Scientist: What stands out on this target, the HTH-type transcriptional regulator SarZ from Malaciobacter, is an aspartate set among greasy side chains, in a site otherwise rich in lysine. Here are the sequences, each numbered sequentially along its chain.
Target: MASKTSIIKKQNNTKTNPIYKIASKVYNLNELLKKEVEKLLSSYDIGFAELDLLIVLHEADKKVFKPSDLYDKLQFSSGGITKIIKRLEIKHYIKKEVFLDDLRSKPISITKKGQSLVLELFPKVIHLEKNIFSVLEFEELNITYKSLLKVIKSLK
Starting nanobody: QVQLVESGGGLVQAGGSLRLSCAASRSTFIILEMGWYRQAPGKQRELVADISTDGITYYADSVKGRFTIARDNAKNTAYLQMNSLKPEDTAVYYCNAEIYIAFGRFLWGQGTQVTVSS

Folding the sequences together gives this model.
Amino acid sequence: MASKTSIIKKQNNTKTNPIYKIASKVYNLNELLKKEVEKLLSSYDIGFAELDLLIVLHEADKKVFKPSDLYDKLQFSSGGITKIIKRLEIKHYIKKEVFLDDLRSKPISITKKGQSLVLELFPKVIHLEKNIFSVLEFEELNITYKSLLKVIKSLK
Amino acid sequence: QVQLVESGGGLVQAGGSLRLSCAASRSTFIILEMGWYRQAPGKQRELVADISTDGITYYADSVKGRFTIARDNAKNTAYLQMNSLKPEDTAVYYCNAEIYIAFGRFLWGQGTQVTVSS
Repeated sequence: MASKTSIIKKQNNTKTNPIYKIASKVYNLNELLKKEVEKLLSSYDIGFAELDLLIVLHEADKKVFKPSDLYDKLQFSSGGITKIIKRLEIKHYIKKEVFLDDLRSKPISITKKGQSLVLELFPKVIHLEKNIFSVLEFEELNITYKSLLKVIKSLK
Repeated sequence: QVQLVESGGGLVQAGGSLRLSCAASRSTFIILEMGWYRQAPGKQRELVADISTDGITYYADSVKGRFTIARDNAKNTAYLQMNSLKPEDTAVYYCNAEIYIAFGRFLWGQGTQVTVSS
């Protein structure tokens, strides 16, 4: 009994099991989606990490942040946050707060210009993603969403 | 600025009921999944229930048939009706919401204590 079950499992895992195809396609799709978003962002002279930071600052319940408060909130925690902050400050999308007590932390806030950029870009990114997924029929979209959600929830 | 405002916890005897509420404050972005996780002392946080914008629900096996999640999309508010409560349901319950922005982002409430006495 156990031997037969093991043999069937090996055959399914190596020849017809779609799991190898699914995991590979999830990684590939993630990279392709990021690339498409970066094409859109290039016309605004910003990158994906810069937009990510601006979105975090735009949506936060407080107006002023220390850079250390942001590491856990960013999807790109590669240690480049100081460079991202500098690039956004030069473009006037964020500013440093000078009246706070702890200047060693270099607290920052989003500017009106930065907020306007987020509000302009967000609908465009949504539209781009809708167009990318428009190749799927409604039933395909629904099944894909439910299946991905099921796997995501199992990993929580 | 988005906040999750939680209410409805407290102390209740075994067999009793509580209703948790979680409202997402004003948001520029679309709120996708809403739900609750819970964490008992010394245990890992676990998903209890959630609900999508189109009403698709999930329940942990330990709460199926006793808990019901519902959602009012116009108010961005989710409700967790907890019936037939057991001492094992004692935990801090955290509201959780997914915001639809290019790459998904999760918001967490501050947590609501639920204590079920025997």
That aspartate is Asp52. What meets it?

Colleague: The nanobody's Arg105, in CDR3, forms a salt bridge with it. Nearby, the nanobody's Phe103 and Ile101 cover the target's greasy Ile55, and in CDR2 its Asp50 pairs with the target's Lys153. Nothing here has been tested at the bench: the structures and the effects on binding are all a model's predictions. A change is kept only if its mutant is predicted to beat the parent sequence, which for now is the starting design.

Scientist: Take a mutant with arginine in place of Phe29 and methionine in place of Glu33, both in CDR1, plus aspartate in place of Phe106 in CDR3.

Colleague: It is predicted to bind worse. In the parent sequence, Phe29 lies against the target's Ile55, His58, Glu59 and Phe122, Glu33 hydrogen-bonds to Tyr145 and touches Leu149, and Phe106 only grazes Lys156. The model finds no placement it trusts for the mutant, so the new contacts are unknown. A charged arginine probably suits the greasy part of that patch poorly, but the three changes can't be separated.

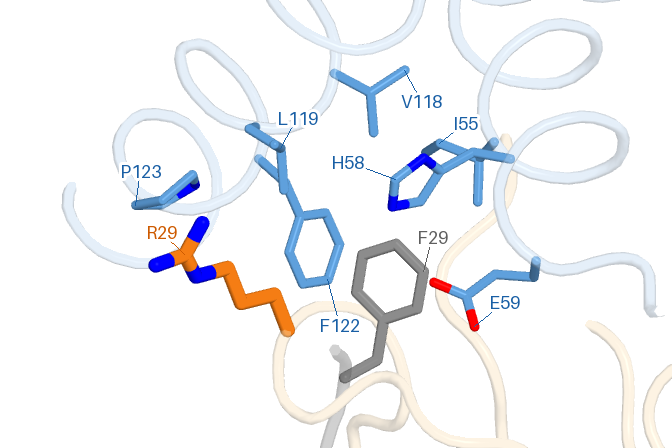
Arginine in place of Phe29, near the target's Ile55, Glu59 and Phe122 (old side chain gray, new one orange, target blue). Each close-up shows one of several predicted models, with close polar atoms joined by dashes; some don't hold up in repeat predictions, and the text doesn't count them.

Scientist: What about valine in place of Phe29, again with methionine in place of Glu33, and histidine in place of Tyr58 in CDR2?

Colleague: Predicted binding is reduced. Valine stays greasy but is smaller than phenylalanine, so it may cover less of Ile55 and Phe122. The mutant also gives up Glu33's bond to Tyr145 and the contact between Tyr58 and the target's Lys153. Again no reliable pose shows what replaces them.

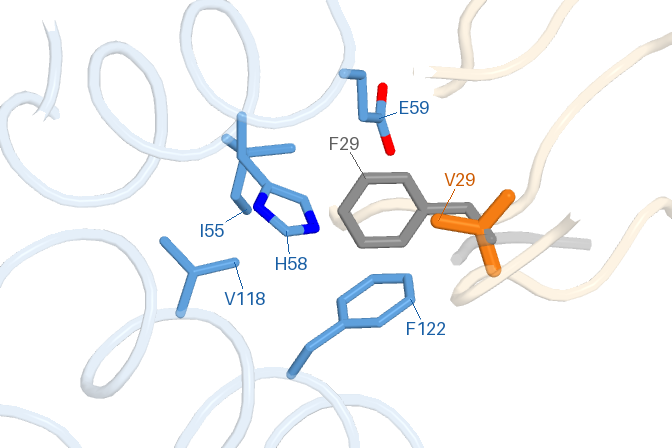
Valine in place of Phe29, with the target's Ile55, His58 and Phe122.

Scientist: Now glutamine in place of Tyr58, with two CDR3 changes: proline in place of Ala102 and glutamine in place of Phe103.

Colleague: This mutant is inferior by the score. Phe103 touches the target's Phe48, Asp52 and Ile55, and its backbone hydrogen-bonds to Gln75. Ala102 has only glancing contact with Phe122, Val125 and Glu129. With no trusted pose for the mutant, the contacts don't say which change does the harm.

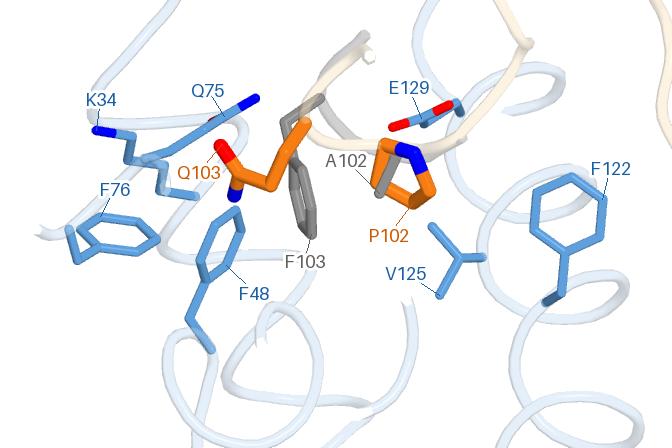
Glutamine in place of Phe103 and proline in place of Ala102, laid onto the earlier design's pose, near the target's Phe48 and Gln75.

Scientist: And lysine in place of Thr28 in CDR1, with leucine in place of Ile99 and glutamine in place of Ile101 in CDR3?

Colleague: The calculation disfavors it. Ile101 rests on the target's Ile55 and Phe122, where a polar glutamine is probably a poor match. Thr28 hydrogen-bonds to His58, while Ile99 merely skims Glu59. The mutant's own contacts can't be read, so the blame remains shared.

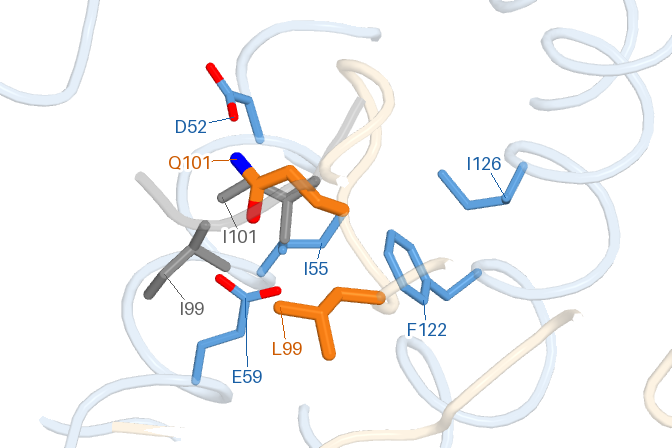
Glutamine in place of Ile101 and leucine in place of Ile99, with the target's Ile55, Glu59 and Phe122.

Scientist: Try a single change in CDR3: lysine in place of Tyr100.

Colleague: That is predicted to impair binding. Tyr100 lies on the target's Ile126 and hydrogen-bonds to Glu129. Lysine could suit the acid, but it lacks the aromatic ring, and in this setting that loss may count for more. The model offers no dependable pose to check.

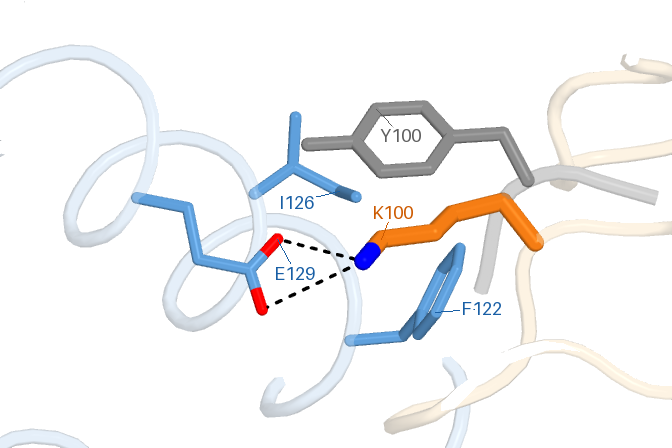
Lysine in place of Tyr100, with the target's Phe122, Ile126 and Glu129.

Scientist: Back to Asp52, then. What does glutamine in place of Arg105 do, on its own?

Colleague: It is predicted to bind worse than the parent sequence. Arg105 has its salt bridge with Asp52 and also hydrogen-bonds to the backbone of the target's Lys73. Glutamine carries no charge, so it can't form that salt bridge, which probably explains the result even without a clear pose.

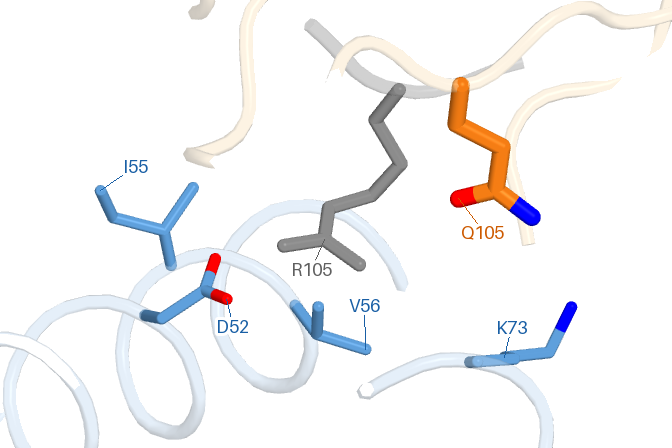
Glutamine in place of Arg105, near the target's Asp52 and Lys73.

Scientist: Consider leucine in place of Phe29, proline in place of Glu33 and leucine in place of Phe103.

Colleague: This one is inferior by the score. Proline has no polar side chain to replace Glu33's bond to Tyr145, which may be part of the cost. The two leucines stand where phenylalanines touch Ile55, but their contacts are unresolved and their share is unknown.

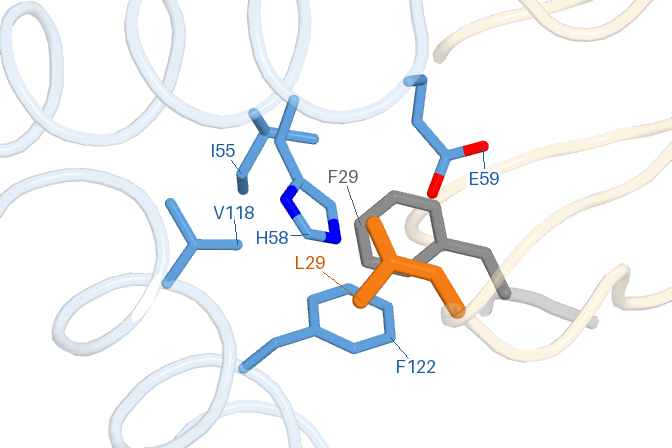
Leucine in place of Phe29, with the target's Ile55, His58 and Phe122.

Scientist: Suppose the ring at 29 is kept: tyrosine in place of Phe29, with phenylalanine in place of Glu33 and tyrosine in place of Ile99.

Colleague: Predicted binding is still reduced. Phenylalanine at 33 is large enough to touch the target but, like proline, can't form Glu33's side-chain bond to Tyr145, a plausible weakness. No firm pose emerges, so neither tyrosine can be judged separately.

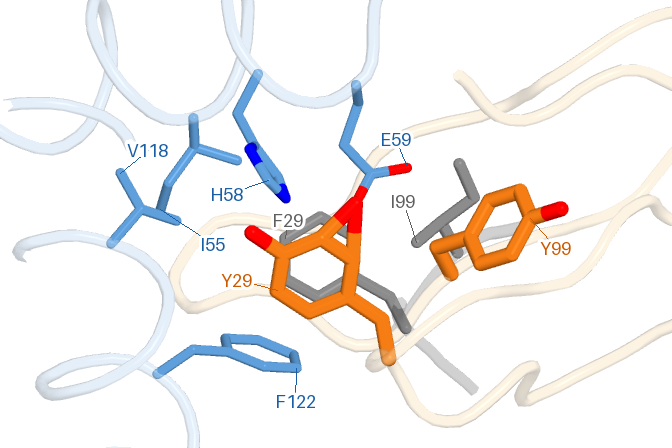
Tyrosine in place of Phe29 and of Ile99, with the target's Ile55, Glu59 and Phe122.

Scientist: Next, leucine in place of Tyr58, lysine in place of Tyr100 and methionine in place of Ile101, all in one mutant.

Colleague: It is predicted to bind better, and all three changes join the parent sequence. The nanobody shifts on the target. Leu58 still covers Lys153, Lys100 forms a salt bridge with Glu129, and Met101 reaches Asp52, Ile55 and Val56. Elsewhere, Ala102 now touches Phe48, Asn96 bonds to Lys156, and Tyr37 trades its bond to Lys156 for one to the backbone of Lys153. The opposite charges of Lys100 and Glu129 probably help in this new pose, though lysine alone was disfavored in the old one.

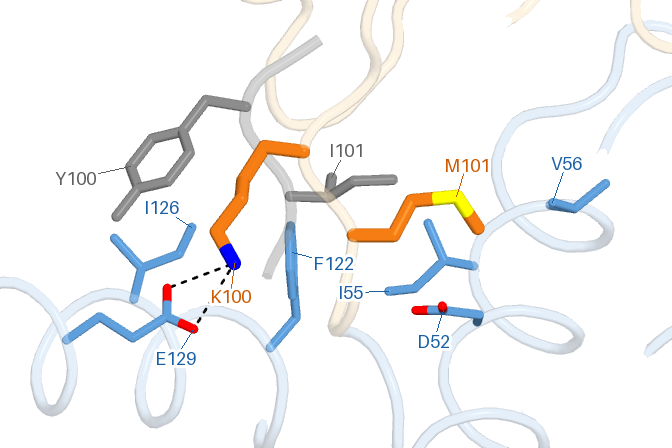
Methionine in place of Ile101 and lysine in place of Tyr100, with the target's Asp52, Ile55 and Glu129.

Scientist: From there, asparagine in place of Ser27 in CDR1, phenylalanine in place of Met101 and lysine in place of Arg105?

Colleague: The calculation strongly disfavors this mutant; it ranks far worse. Arg105 now pairs with Asp52, touches Phe76 and bonds to the backbone of Leu74. Lysine keeps the charge but is smaller, so it may not hold all of that. Met101 loses a well-covered spot too, while Ser27 only brushes Glu59. Without a trusted pose, the damage can't be divided.

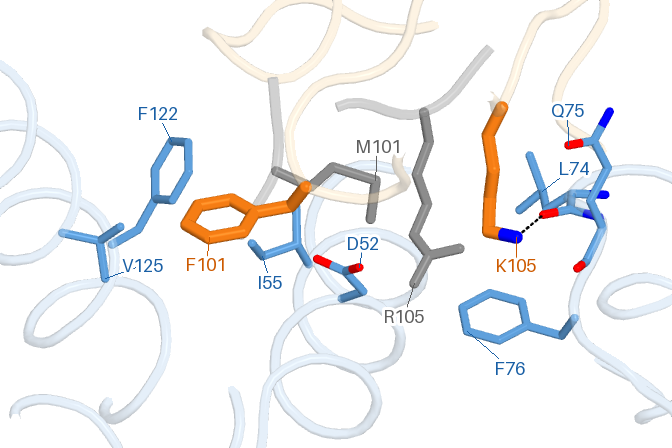
Phenylalanine in place of Met101 and lysine in place of Arg105, near the target's Asp52, Ile55 and Phe76.

Scientist: What if only position 103 changes, with arginine in place of Phe103?

Colleague: This mutant is superior by the score, so Arg103 is kept. Phe103 touches the target's Lys34 and Phe48. Arginine stays on Phe48, and the backbone bond from this position to Asp52 survives. Val2 gains contact with Leu74, Phe29 with Ala60, and Thr28 a backbone bond with Glu59. These additions may contribute, but the contacts don't single out a cause.

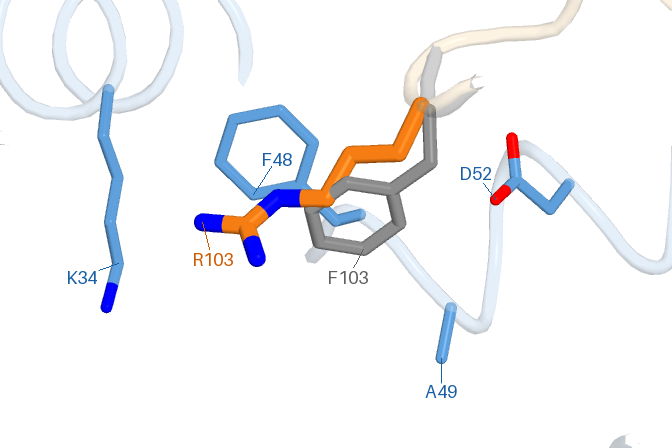
Arginine in place of Phe103, with the target's Lys34, Phe48 and Asp52.

Scientist: Does tyrosine in place of Phe29, this time alone, fare differently in the new parent sequence?

Colleague: No, it is predicted to impair binding here as well. Phe29 touches Val56, Glu59 and Ala60; tyrosine touches Ile55 and Glu59. Thr28 loses its backbone bond with Glu59, and Val2 leaves Phe65 and Leu74. New contacts from Thr28 to Glu59 and Lys100 to Ile126 don't compensate. Tyrosine's added polarity may fit this spot less well.

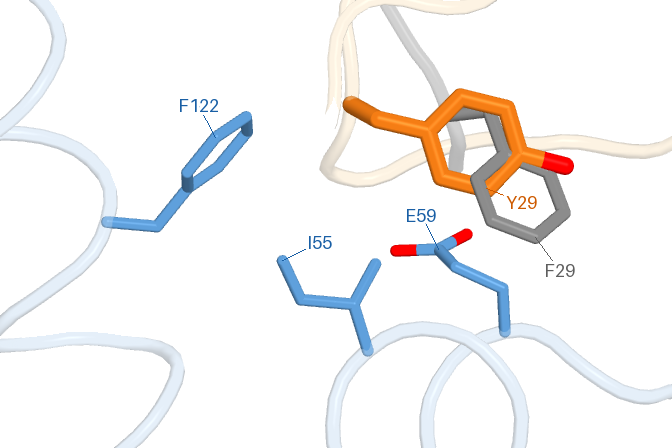
Tyrosine in place of Phe29, the old binder laid onto the new pose, with the target's Ile55, Glu59 and Phe122.

Scientist: Then glycine in place of Arg26 in CDR1, tyrosine in place of Ile56 in CDR2 and glutamate in place of Leu107 in CDR3.

Colleague: Predicted binding is reduced. Arg26 gives up a salt bridge with the target's Asp61. Position 56 moves from Tyr145 and Lys146 to Lys146 and Leu149. Glu107 gains a salt bridge with Lys73, and Arg105 one with Glu59, yet Val2 and Thr28 lose the same contacts as in the previous mutant. The new charge pairs evidently don't make up the difference, and no single change can be blamed.

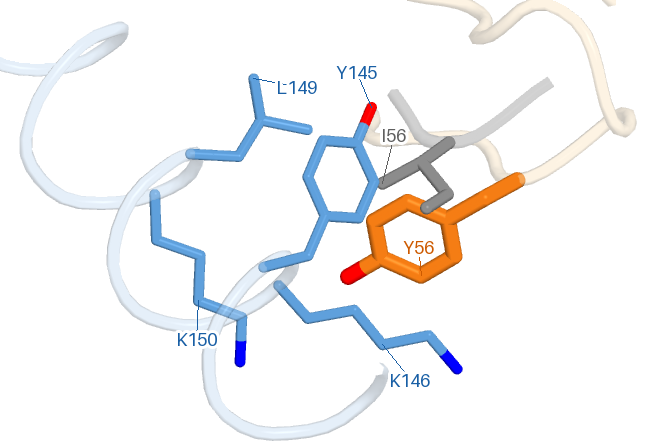
Tyrosine in place of Ile56, with the target's Tyr145, Lys146 and Leu149.

Scientist: Now proline in place of Phe29, phenylalanine in place of Asp50 and glutamine in place of Asn96.

Colleague: The calculation favors it, and all three changes are carried forward. Pro29 touches Ile55 and Glu59. Phe50 still covers Lys153 but without Asp50's salt bridge, and Gln96 bonds to Lys153 instead of Lys156. Glu33 now forms a salt bridge with Lys153, perhaps taking over the charge pairing Asp50 gave up. The gain comes despite lost contacts from Arg26 to Asp61 and Thr28 to Glu59, and belongs to the group.

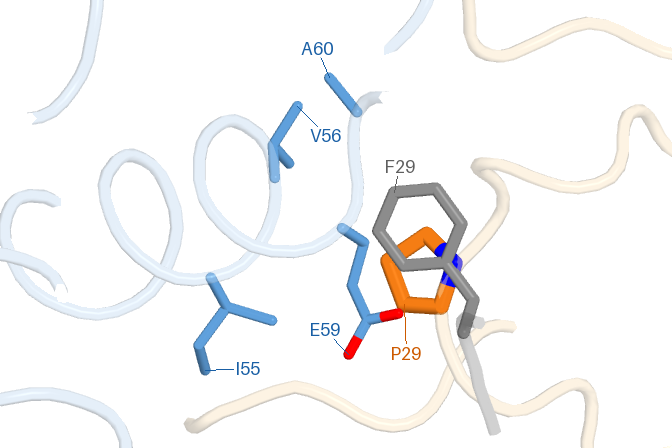
Proline in place of Phe29, with the target's Ile55, Val56 and Glu59.

Scientist: Is the glutamine important? Put asparagine in place of Gln96 and nothing else.

Colleague: Predicted binding is essentially unchanged, so the parent sequence stays as it is. The shorter asparagine only skims Lys153 and loses the hydrogen bond, while Glu33 gains contact with Tyr145. That bond from Gln96 probably matters little.

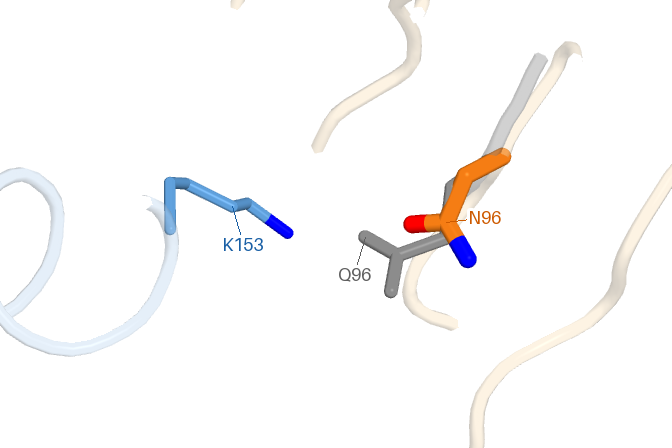
Asparagine in place of Gln96, near the target's Lys153.

Scientist: How about aspartate in place of Phe50, arginine in place of Lys100 and threonine in place of Met101?

Colleague: It is predicted to bind far worse. Asp50 regains its salt bridge with Lys153, and Arg100 keeps both Phe122 and the salt bridge with Glu129. Thr101, however, touches only Ile55, losing Asp52 and Val56; being smaller and more polar, it may cover this patch poorly. The pose also shifts, costing Glu33 its contact with Lys153 and Pro29 its contact with Ile55, so the cause remains shared.

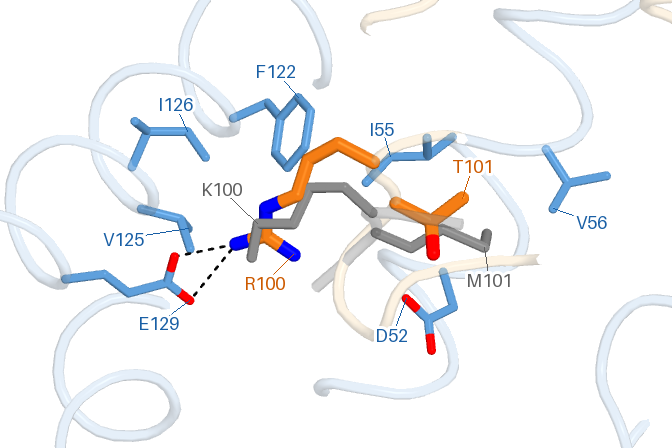
Arginine in place of Lys100 and threonine in place of Met101, with the target's Asp52, Ile55 and Glu129.

Scientist: And glycine in place of Ser52, tyrosine in place of Ile56, both in CDR2, with asparagine in place of Glu98 in CDR3?

Colleague: This mutant is far inferior by the score. Ser52 touches Tyr145, and glycine, with no side chain, holds nothing steadily there. Tyr56 again trades Tyr145 for Leu149, while position 98 only skims Lys153 either way. The pose shifts, with Glu33 and Pro29 losing the same contacts as before. Arg103 gains a salt bridge with Asp52, but that doesn't rescue the mutant.

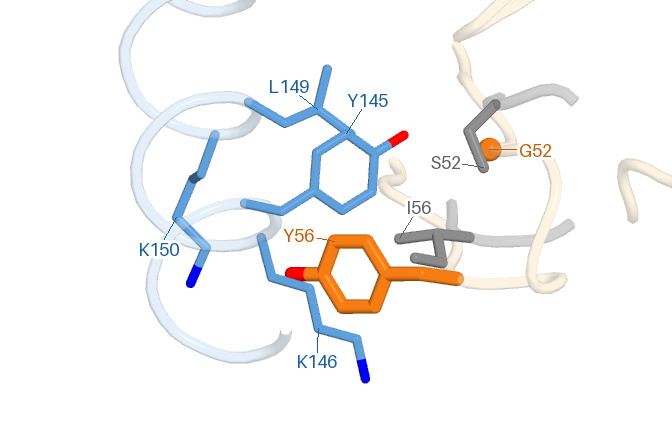
Tyrosine in place of Ile56 and glycine in place of Ser52, near the target's Tyr145, Lys146 and Leu149.

Scientist: Which sequence comes out on top overall?

Colleague: The one carrying Pro29, Phe50, Leu58, Gln96, Lys100, Met101 and Arg103. It is predicted to bind far better than the starting design.
Best design: QVQLVESGGGLVQAGGSLRLSCAASRSTPIILEMGWYRQAPGKQRELVAFISTDGITLYADSVKGRFTIARDNAKNTAYLQMNSLKPEDTAVYYCQAEIKMARGRFLWGQGTQVTVSS

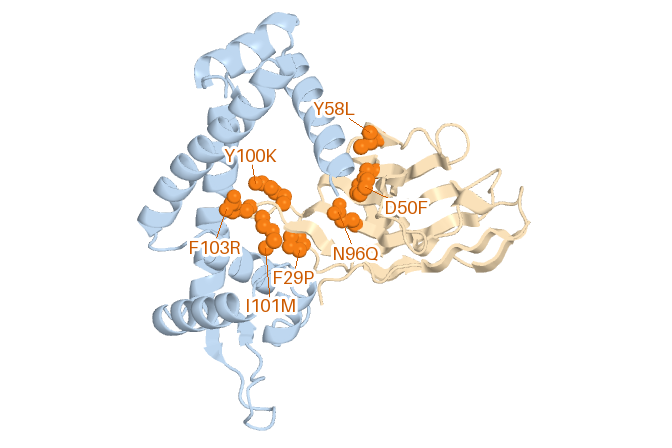
The whole final complex, target pale blue and nanobody pale orange, with side chains that differ from the start as orange spheres.

Scientist: So what does this target want from a binder?

Colleague: The predictions favor arginine at 105 for Asp52: neutral glutamine alone is worse, and lysine appears only in a far worse mutant. Beside it, 101 seems to want a greasy, flexible methionine over Ile55 and Val56; glutamine, phenylalanine and threonine all sit in losing groups. At 100, lysine suits Glu129, but only in the shifted pose.

Scientist: And around Lys153?

Colleague: They favor keeping Glu33, since every mutant that replaces it loses, though always alongside other changes. Phe50 and Leu58 cover the same lysine with greasy surface, while 96 accepts asparagine or glutamine. Ile56 and Ser52 look worth keeping against Tyr145, with the same caution about grouped changes.

Scientist: What about 29 and 103?

Colleague: Proline at 29 arrives in a winning group, whereas tyrosine alone is worse than phenylalanine. Arginine at 103 beats phenylalanine on its own, even though it lies near the like-charged Lys34, so that gain stays unexplained. The main thing to avoid is chasing extra salt bridges at the expense of the fit: several losing mutants gain one while contacts elsewhere fall away.